Fitting a minibinder to a DUF1801 protein

The site on this DUF1801 domain-containing protein, from a Cyclobacteriaceae bacterium, mixes aromatic rings with charged and polar groups. A binder has to cover the oily patches while offering new partners to any polar groups it takes out of water.

The target sequence: MRITKASTNAHVQNLKKNSRAIPLPLEETFSNLVGLLEPVQASFEIRVNNPQHYELWTTHIYRTFSQKARYKKGLMFASVIVFSKFVSFYFYPLYLNKELKNQLSDELKPFVGGESCFRFKKPDDIPHSELNRLISDGFAYYSGQGWIEEKS

The starting design, a helical minibinder of 89 residues: SEEEARDVAEQIVQFLKMADFRDEMDEEDVKYVVSRYVAELFLEDSPVPESLREFKEILKELLKENLPDDYEILAKALEEVFEEVLEEE

Modelled complex:
Amino acid sequence: MRITKASTNAHVQNLKKNSRAIPLPLEETFSNLVGLLEPVQASFEIRVNNPQHYELWTTHIYRTFSQKARYKKGLMFASVIVFSKFVSFYFYPLYLNKELKNQLSDELKPFVGGESCFRFKKPDDIPHSELNRLISDGFAYYSGQGWIEEKS
Amino acid sequence: SEEEARDVAEQIVQFLKMADFRDEMDEEDVKYVVSRYVAELFLEDSPVPESLREFKEILKELLKENLPDDYEILAKALEEVFEEVLEEE
Repeated sequence: MRITKASTNAHVQNLKKNSRAIPLPLEETFSNLVGLLEPVQASFEIRVNNPQHYELWTTHIYRTFSQKARYKKGLMFASVIVFSKFVSFYFYPLYLNKELKNQLSDELKPFVGGESCFRFKKPDDIPHSELNRLISDGFAYYSGQGWIEEKS
Repeated sequence: SEEEARDVAEQIVQFLKMADFRDEMDEEDVKYVVSRYVAELFLEDSPVPESLREFKEILKELLKENLPDDYEILAKALEEVFEEVLEEE
């Protein structure tokens, strides 16, 4: 039995309707993080855009690890998600590029929440200059790999 | 086919490995992450097995192999997501 696109789409819409109340510090944190992605946004596809989740993807299909590991939907660049106690900033370039991870600034290190994510609880926690530089470096990495289509 | 279904399930597991399911994530947060990445693959008419229940079991097998420390909370979330999808049909 194949799941129809209409059935799956209805399920996704129901998830969006089940938003919980967002504490103001988390709402402001989310807005600030999305704003830091604005300078690079035009080079990506916005795959999710709601008050609790913002997600940017490339549109390229390529093989990364083996003939079986084919990314039919492209490659994620960044995802910002509001959770009950924090906002997560998932940054896929850190997953792919160990040098970016090894060169993380001291200001970002306290907020690392996993292999390729940061967790922030309020807007004042965000080291804006350092995160902006990381985003720019991740973008340059994707561009140097040929994953970003140049626009004129 | 089962090979295609396993390839899709492996892609989902790759995304779940990026997430941190420890500390301060409640069950609703985990369910959202699982829903997003399972539903994302379905929205693009990805090749999945004819039985959604078979796909779920393949995915659970891969989660147990690749994310054993997070398996219980992920499997619970996965069961809830698949139950909701089946009820809407």

Nothing here is measured; all structures and binding effects are computed. Each candidate adds mutations to the best binder so far, called the reference, and only an improvement is carried forward.

Candidate 1. D7Q reduces predicted target engagement relative to the starting design. D7, in helix 1, only grazes target K68 and A69, and glutamine grazes just A69. Removing a negative charge near a lysine may cost some attraction. Binder L43 also loses contact with target T8.

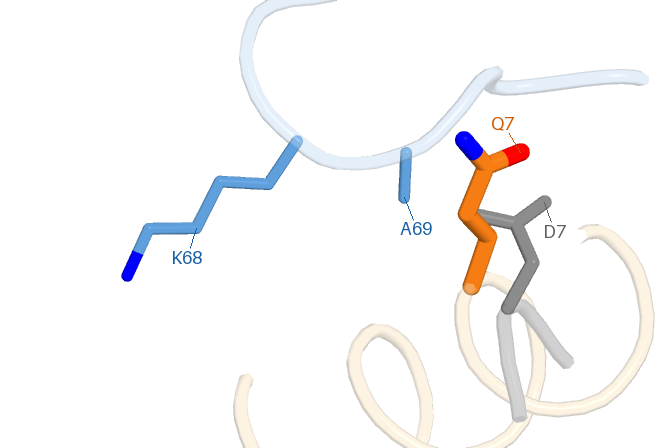
D7Q near target K68 and A69, with the old side chain gray, the new one orange and target residues blue. These views use one predicted model apiece and draw its polar contacts as dashes; the discussion ignores those that don't recur across predictions.

Candidate 2. With L43K and D45S, the modelled grip is about as tight as before. In helix 2, K43 trades packing against target T8 and V12 for a backbone hydrogen bond to K5, and sits near the like-charged R47. Loop position 45 still only brushes target K5. A new salt bridge from binder D20 to target R119 may offset the losses. The reference stays.

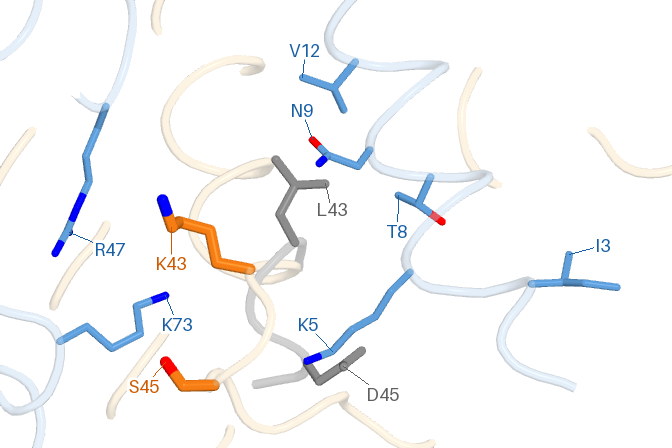
L43K and D45S with target K5, T8, V12 and R47.

Candidate 3. If the binder acquires E24Y, R36I and E44Q, the complex is expected to be less stable. Two salt bridges disappear, from loop residue E24 to target K121 and from helix 2's R36 to target E55. Y24 rests against target F86 and R119, I36 meets target L15, and loop position 44 leaves target K73. The new packing seems a poor substitute, though no single mutation can be blamed.

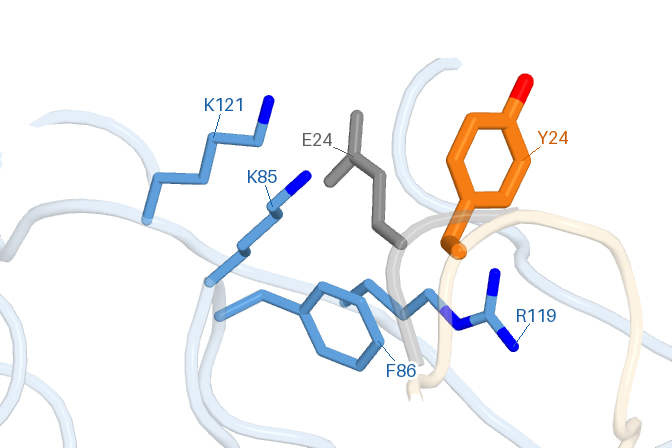
E24Y with target K85, F86, R119 and K121.

Candidate 4. For D20Y with P47Y, predicted binding strength holds roughly steady. Neither loop tyrosine settles on the target, and D20's contacts with target G113 and R119 vanish. Binder F21 now lies against target F86 and Y90, perhaps compensating. Neither mutation is kept.

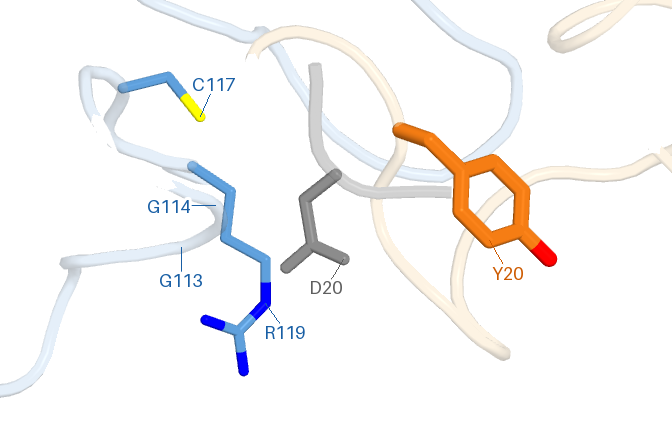
D20Y with target G113, G114, C117 and R119.

Candidate 5. In silico, P49R should raise affinity. This loop position has no lasting target contact before or after, so its own contacts cannot explain the gain. The effect may be indirect: binder D26 gains a salt bridge to target R20, and binder Y37 gains packing against target E55 and a hydrogen bond to S79. This becomes the reference.

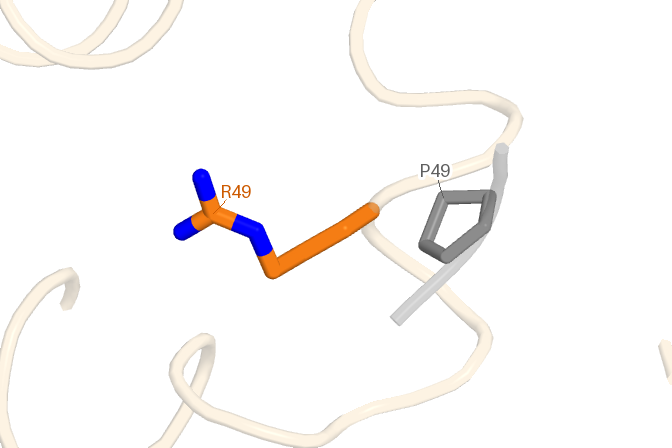
P49R, with no target residue close enough to draw.

Candidate 6. M18A appears detrimental to modelled binding. From helix 1, M18 reaches among target M76, Y90, Y92 and S116. Alanine touches target Y92 and Y95 and still hydrogen-bonds to S116 through its backbone, but is probably too short to fill the space that the flexible, nonpolar methionine occupies.

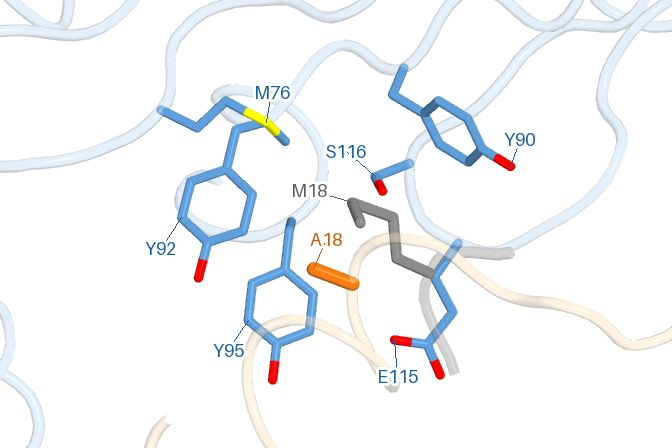
M18A among target M76, Y90, Y92, Y95 and S116.

Candidate 7. Together, D29E, R36S and E87K lower computed engagement. In helix 2, E29 keeps its contacts with target F83 and S84 but loses the salt bridge to R20, while little S36 cannot replace arginine's pairing with target E55. Loop position 87 stays off the interface. Either lost charge pair could matter.

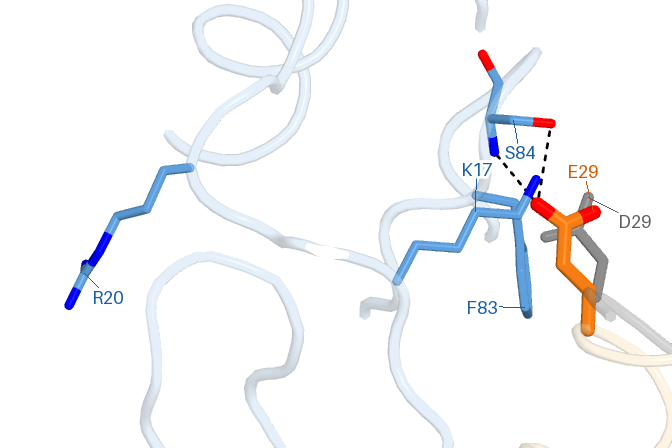
D29E with target K17, R20, F83 and S84.

Candidate 8. The variant with A19V, D29I and Y37L has a far looser predicted grip. In the reference, loop residue A19 touches target Y90, D29 bonds to target R20 and S84, and helix 2's Y37 hydrogen-bonds to target E55 and S79. Isoleucine and leucine side chains cannot make those polar links, a plausible cause. The variant cannot be placed reliably, so its contacts are unknown.

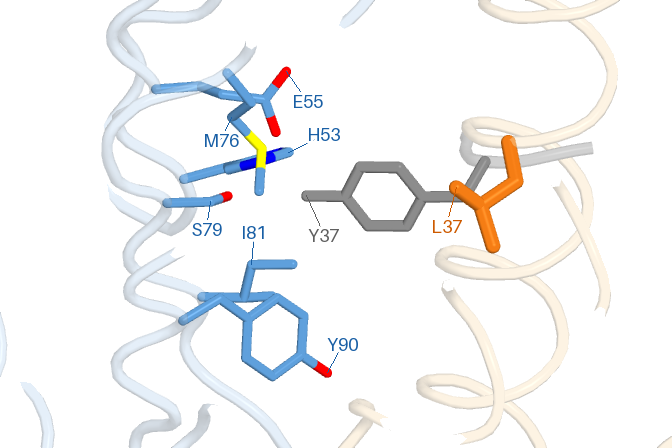
Y37L laid onto the earlier design's pose, with target H53, E55, S79 and I81.

Candidate 9. Given A19M and E89N, the complex is predicted to be more stable. M19 still lies against target Y90, while terminal position 89 remains uninvolved. Next to M19, binder M18 adds packing against target Y95, and binder D20 against target G114. The larger side chain may seat this loop better, although the mutations are not tested separately. Both enter the reference.

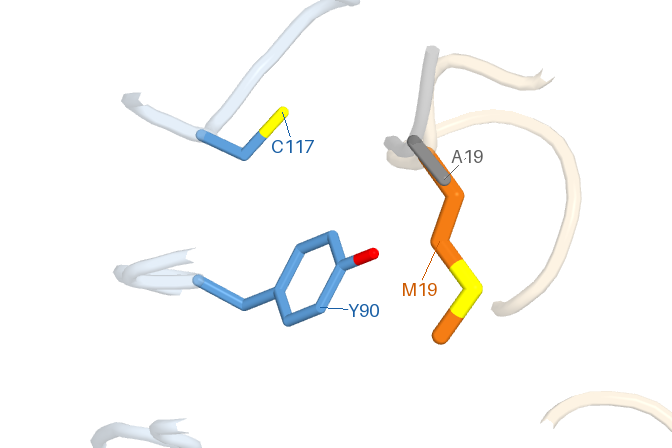
A19M with target Y90 and C117.

Candidate 10. With V85I, computed binding strength persists. Neither residue at this helix 4 position holds a steady target contact, so the extra carbon presumably has little to bury. Valine stays.

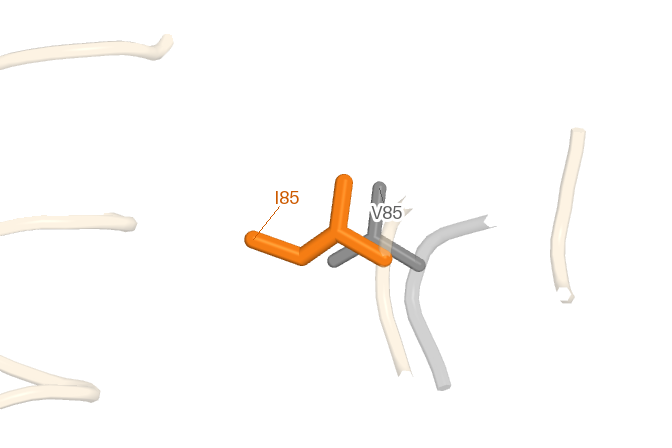
V85I, with no target residue within drawing range.

Candidate 11. D26Q and L41Q should, by prediction, leave affinity about the same. Loop position 26 exchanges a hydrogen bond with target S84 for simple packing, and Q41 in helix 2 leans on target W57 as leucine does. Both positions seem to tolerate glutamine, but the reference is unchanged.

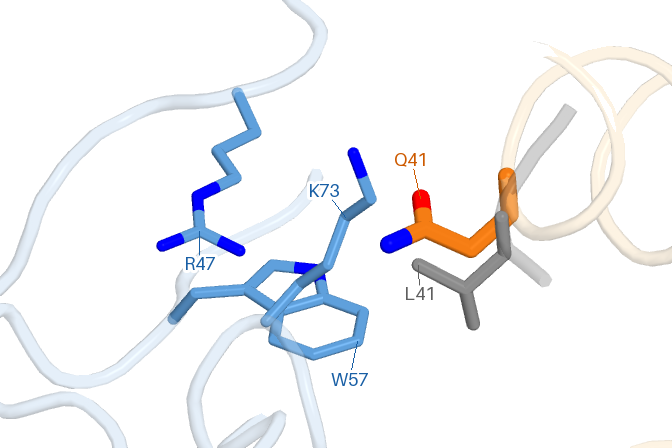
L41Q with target R47, W57 and K73.

Candidate 12. Q14W, M25Y and L41R appear highly detrimental to predicted binding. In helix 1, W14 gives up a hydrogen bond to target Y95 and lies against R70, while R41 leaves target W57. Loop residue Y25 keeps its packing against target F83 and F86 and adds hydrogen bonds to S88, Y90 and R119. But the pose shifts, and binder M18 loses its backbone bonds to target S116. Local gains may come at the expense of the overall fit.

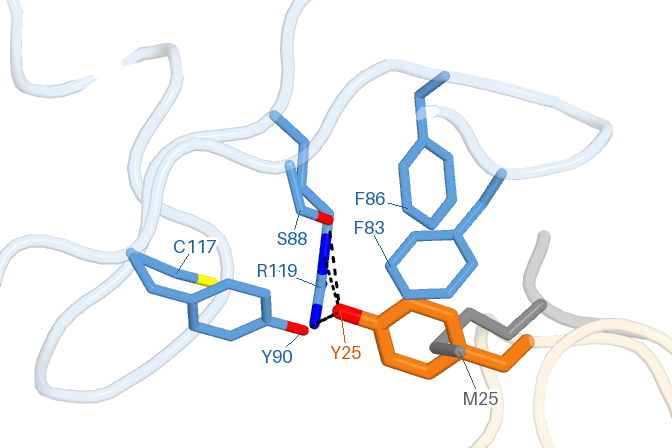
M25Y with target F83, F86, S88, Y90 and R119.

Candidate 13. Q11E and E84D give modelled engagement comparable to the reference. In helix 1, E11 keeps touching target R70 but loses its packing and hydrogen bond with A69. Position 84 in helix 4 has no stable contact either way. The pose shifts at little apparent cost, and neither mutation is retained.

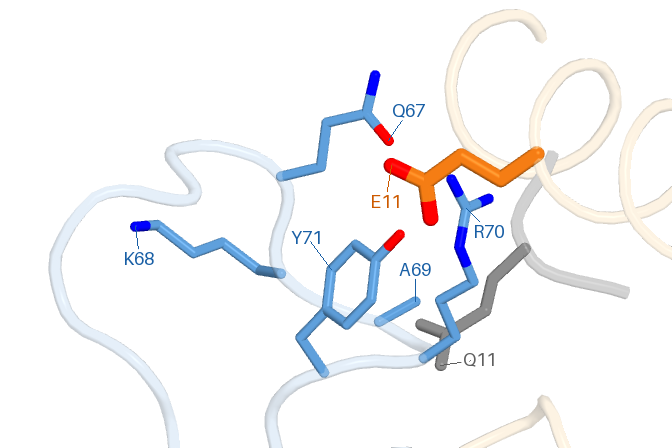
Q11E with target K68, A69, R70 and Y71.

Candidate 14. The E24Q variant's computed grip is essentially no tighter or looser. Glutamine stays against target F86 but loses contact with K85 and the salt bridge to K121, suggesting that this charge pair is dispensable. The reference keeps E24.

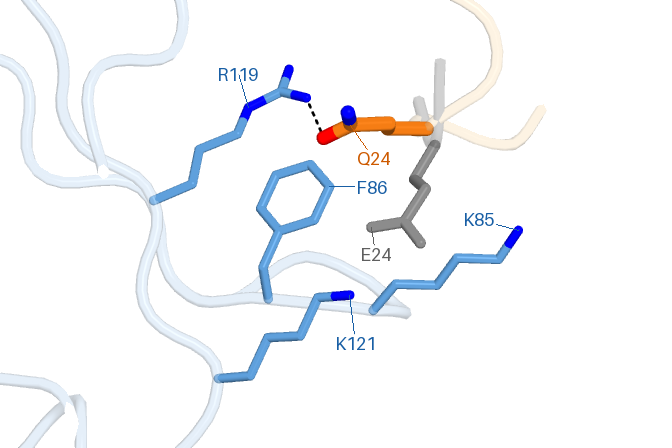
E24Q with target K85, F86, R119 and K121.

Candidate 15. With E40Q, R53E and L86E, the complex is expected to be more stable. None of the old residues steadily touches the target. Now Q40 in helix 2 meets target T8 and hydrogen-bonds to N9, and loop residue E86 rests against target M1 and I3. E53 in helix 3 remains uninvolved. Better coverage of the target's N-terminal stretch may explain the shared gain, and all three are kept.

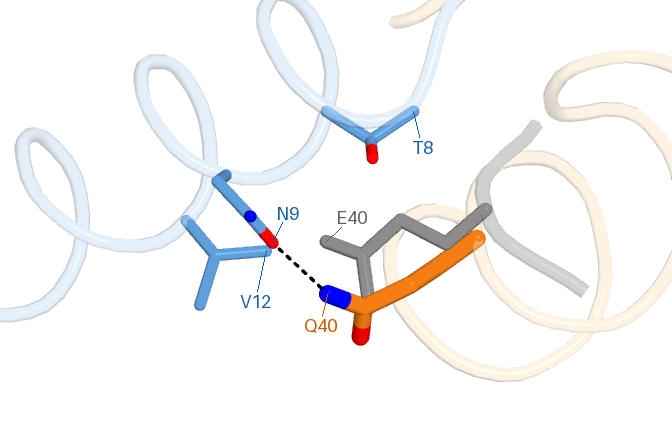
E40Q with target T8, N9 and V12.

Candidate 16. For M25Y with E44Q, predicted binding strength shrinks sharply. Y25 loses methionine's hold on target F83 and F86. Q44 loses packing against target K5 and a hydrogen bond to T8, merely skimming K73. Binder F15 and M18 also leave target M76. Both mutations occur in earlier losing candidates, but never alone, so the blame cannot be divided.

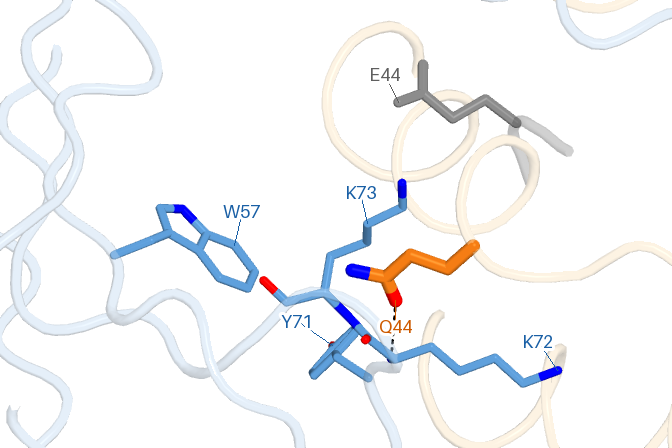
E44Q with target W57, Y71, K72 and K73, the old binder laid onto the new pose.

Candidate 17. In silico, Y37K should lower affinity greatly. Y37 hydrogen-bonds to target H53, E55 and S79 and presses against E55 and I81. Lysine offers only a salt bridge to target E55. The pose shifts, and binder Q14, M18 and D20 lose contacts. A charge pair apparently cannot replace a ring and hydroxyl that help position the whole binder.

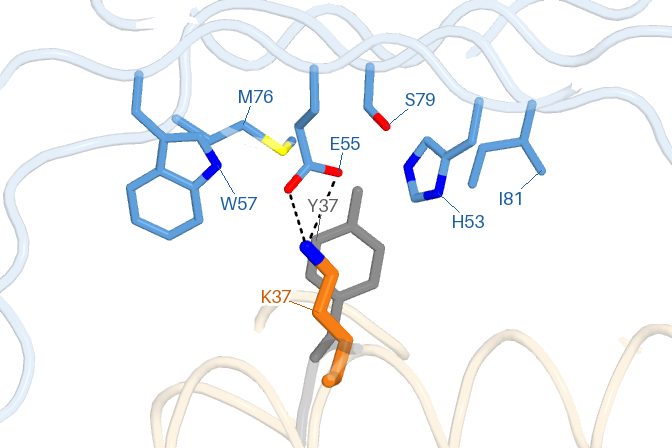
Y37K with target H53, E55, S79 and I81.

The best design is candidate 15, which carries A19M, E40Q, P49R, R53E, L86E and E89N. It is predicted to bind far better than the start, and its interface is modelled with confidence.

Its sequence: SEEEARDVAEQIVQFLKMMDFRDEMDEEDVKYVVSRYVAQLFLEDSPVRESLEEFKEILKELLKENLPDDYEILAKALEEVFEEVEEEN

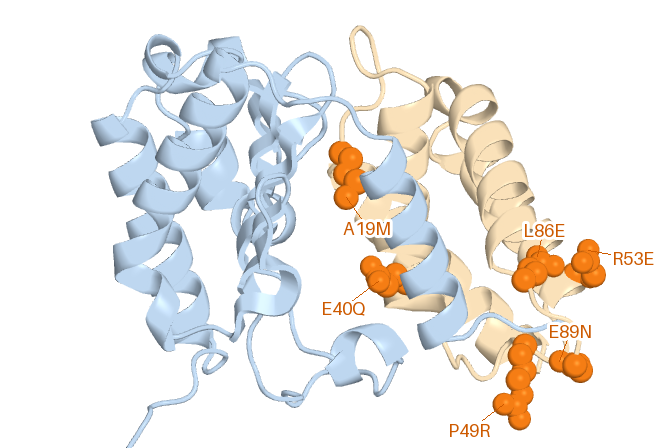
The final complex, with the target pale blue, the binder pale orange and side chains that differ from the start as orange spheres.

The predictions favor a binder that combines nonpolar packing with well-placed hydrogen bonds. Single mutations give the clearest evidence. Binder position 37 wants tyrosine's ring and hydroxyl beside target H53, E55, S79 and I81, and position 18 wants a long nonpolar side chain against target M76 and Y92. An acid at binder position 7, near target K68, is preferred over glutamine, and arginine at 49 beats proline for reasons that remain unclear.

Combined mutations more tentatively favor methionines at binder positions 19 and 25 against target Y90, F83 and F86, aspartate at 29 for target S84, and arginine at 36 for target E55. They also support keeping binder Q14 and E44 as hydrogen-bonding partners, and reaching the target's N-terminal stretch with binder Q40 and E86.

The predictions argue against shrinking binder M18, swapping Y37 for lysine, or replacing helix 2's polar anchors with aliphatic side chains. Tyrosine at 25 also deserves caution, since both candidates carrying it fare far worse, even the one in which it adds hydrogen bonds.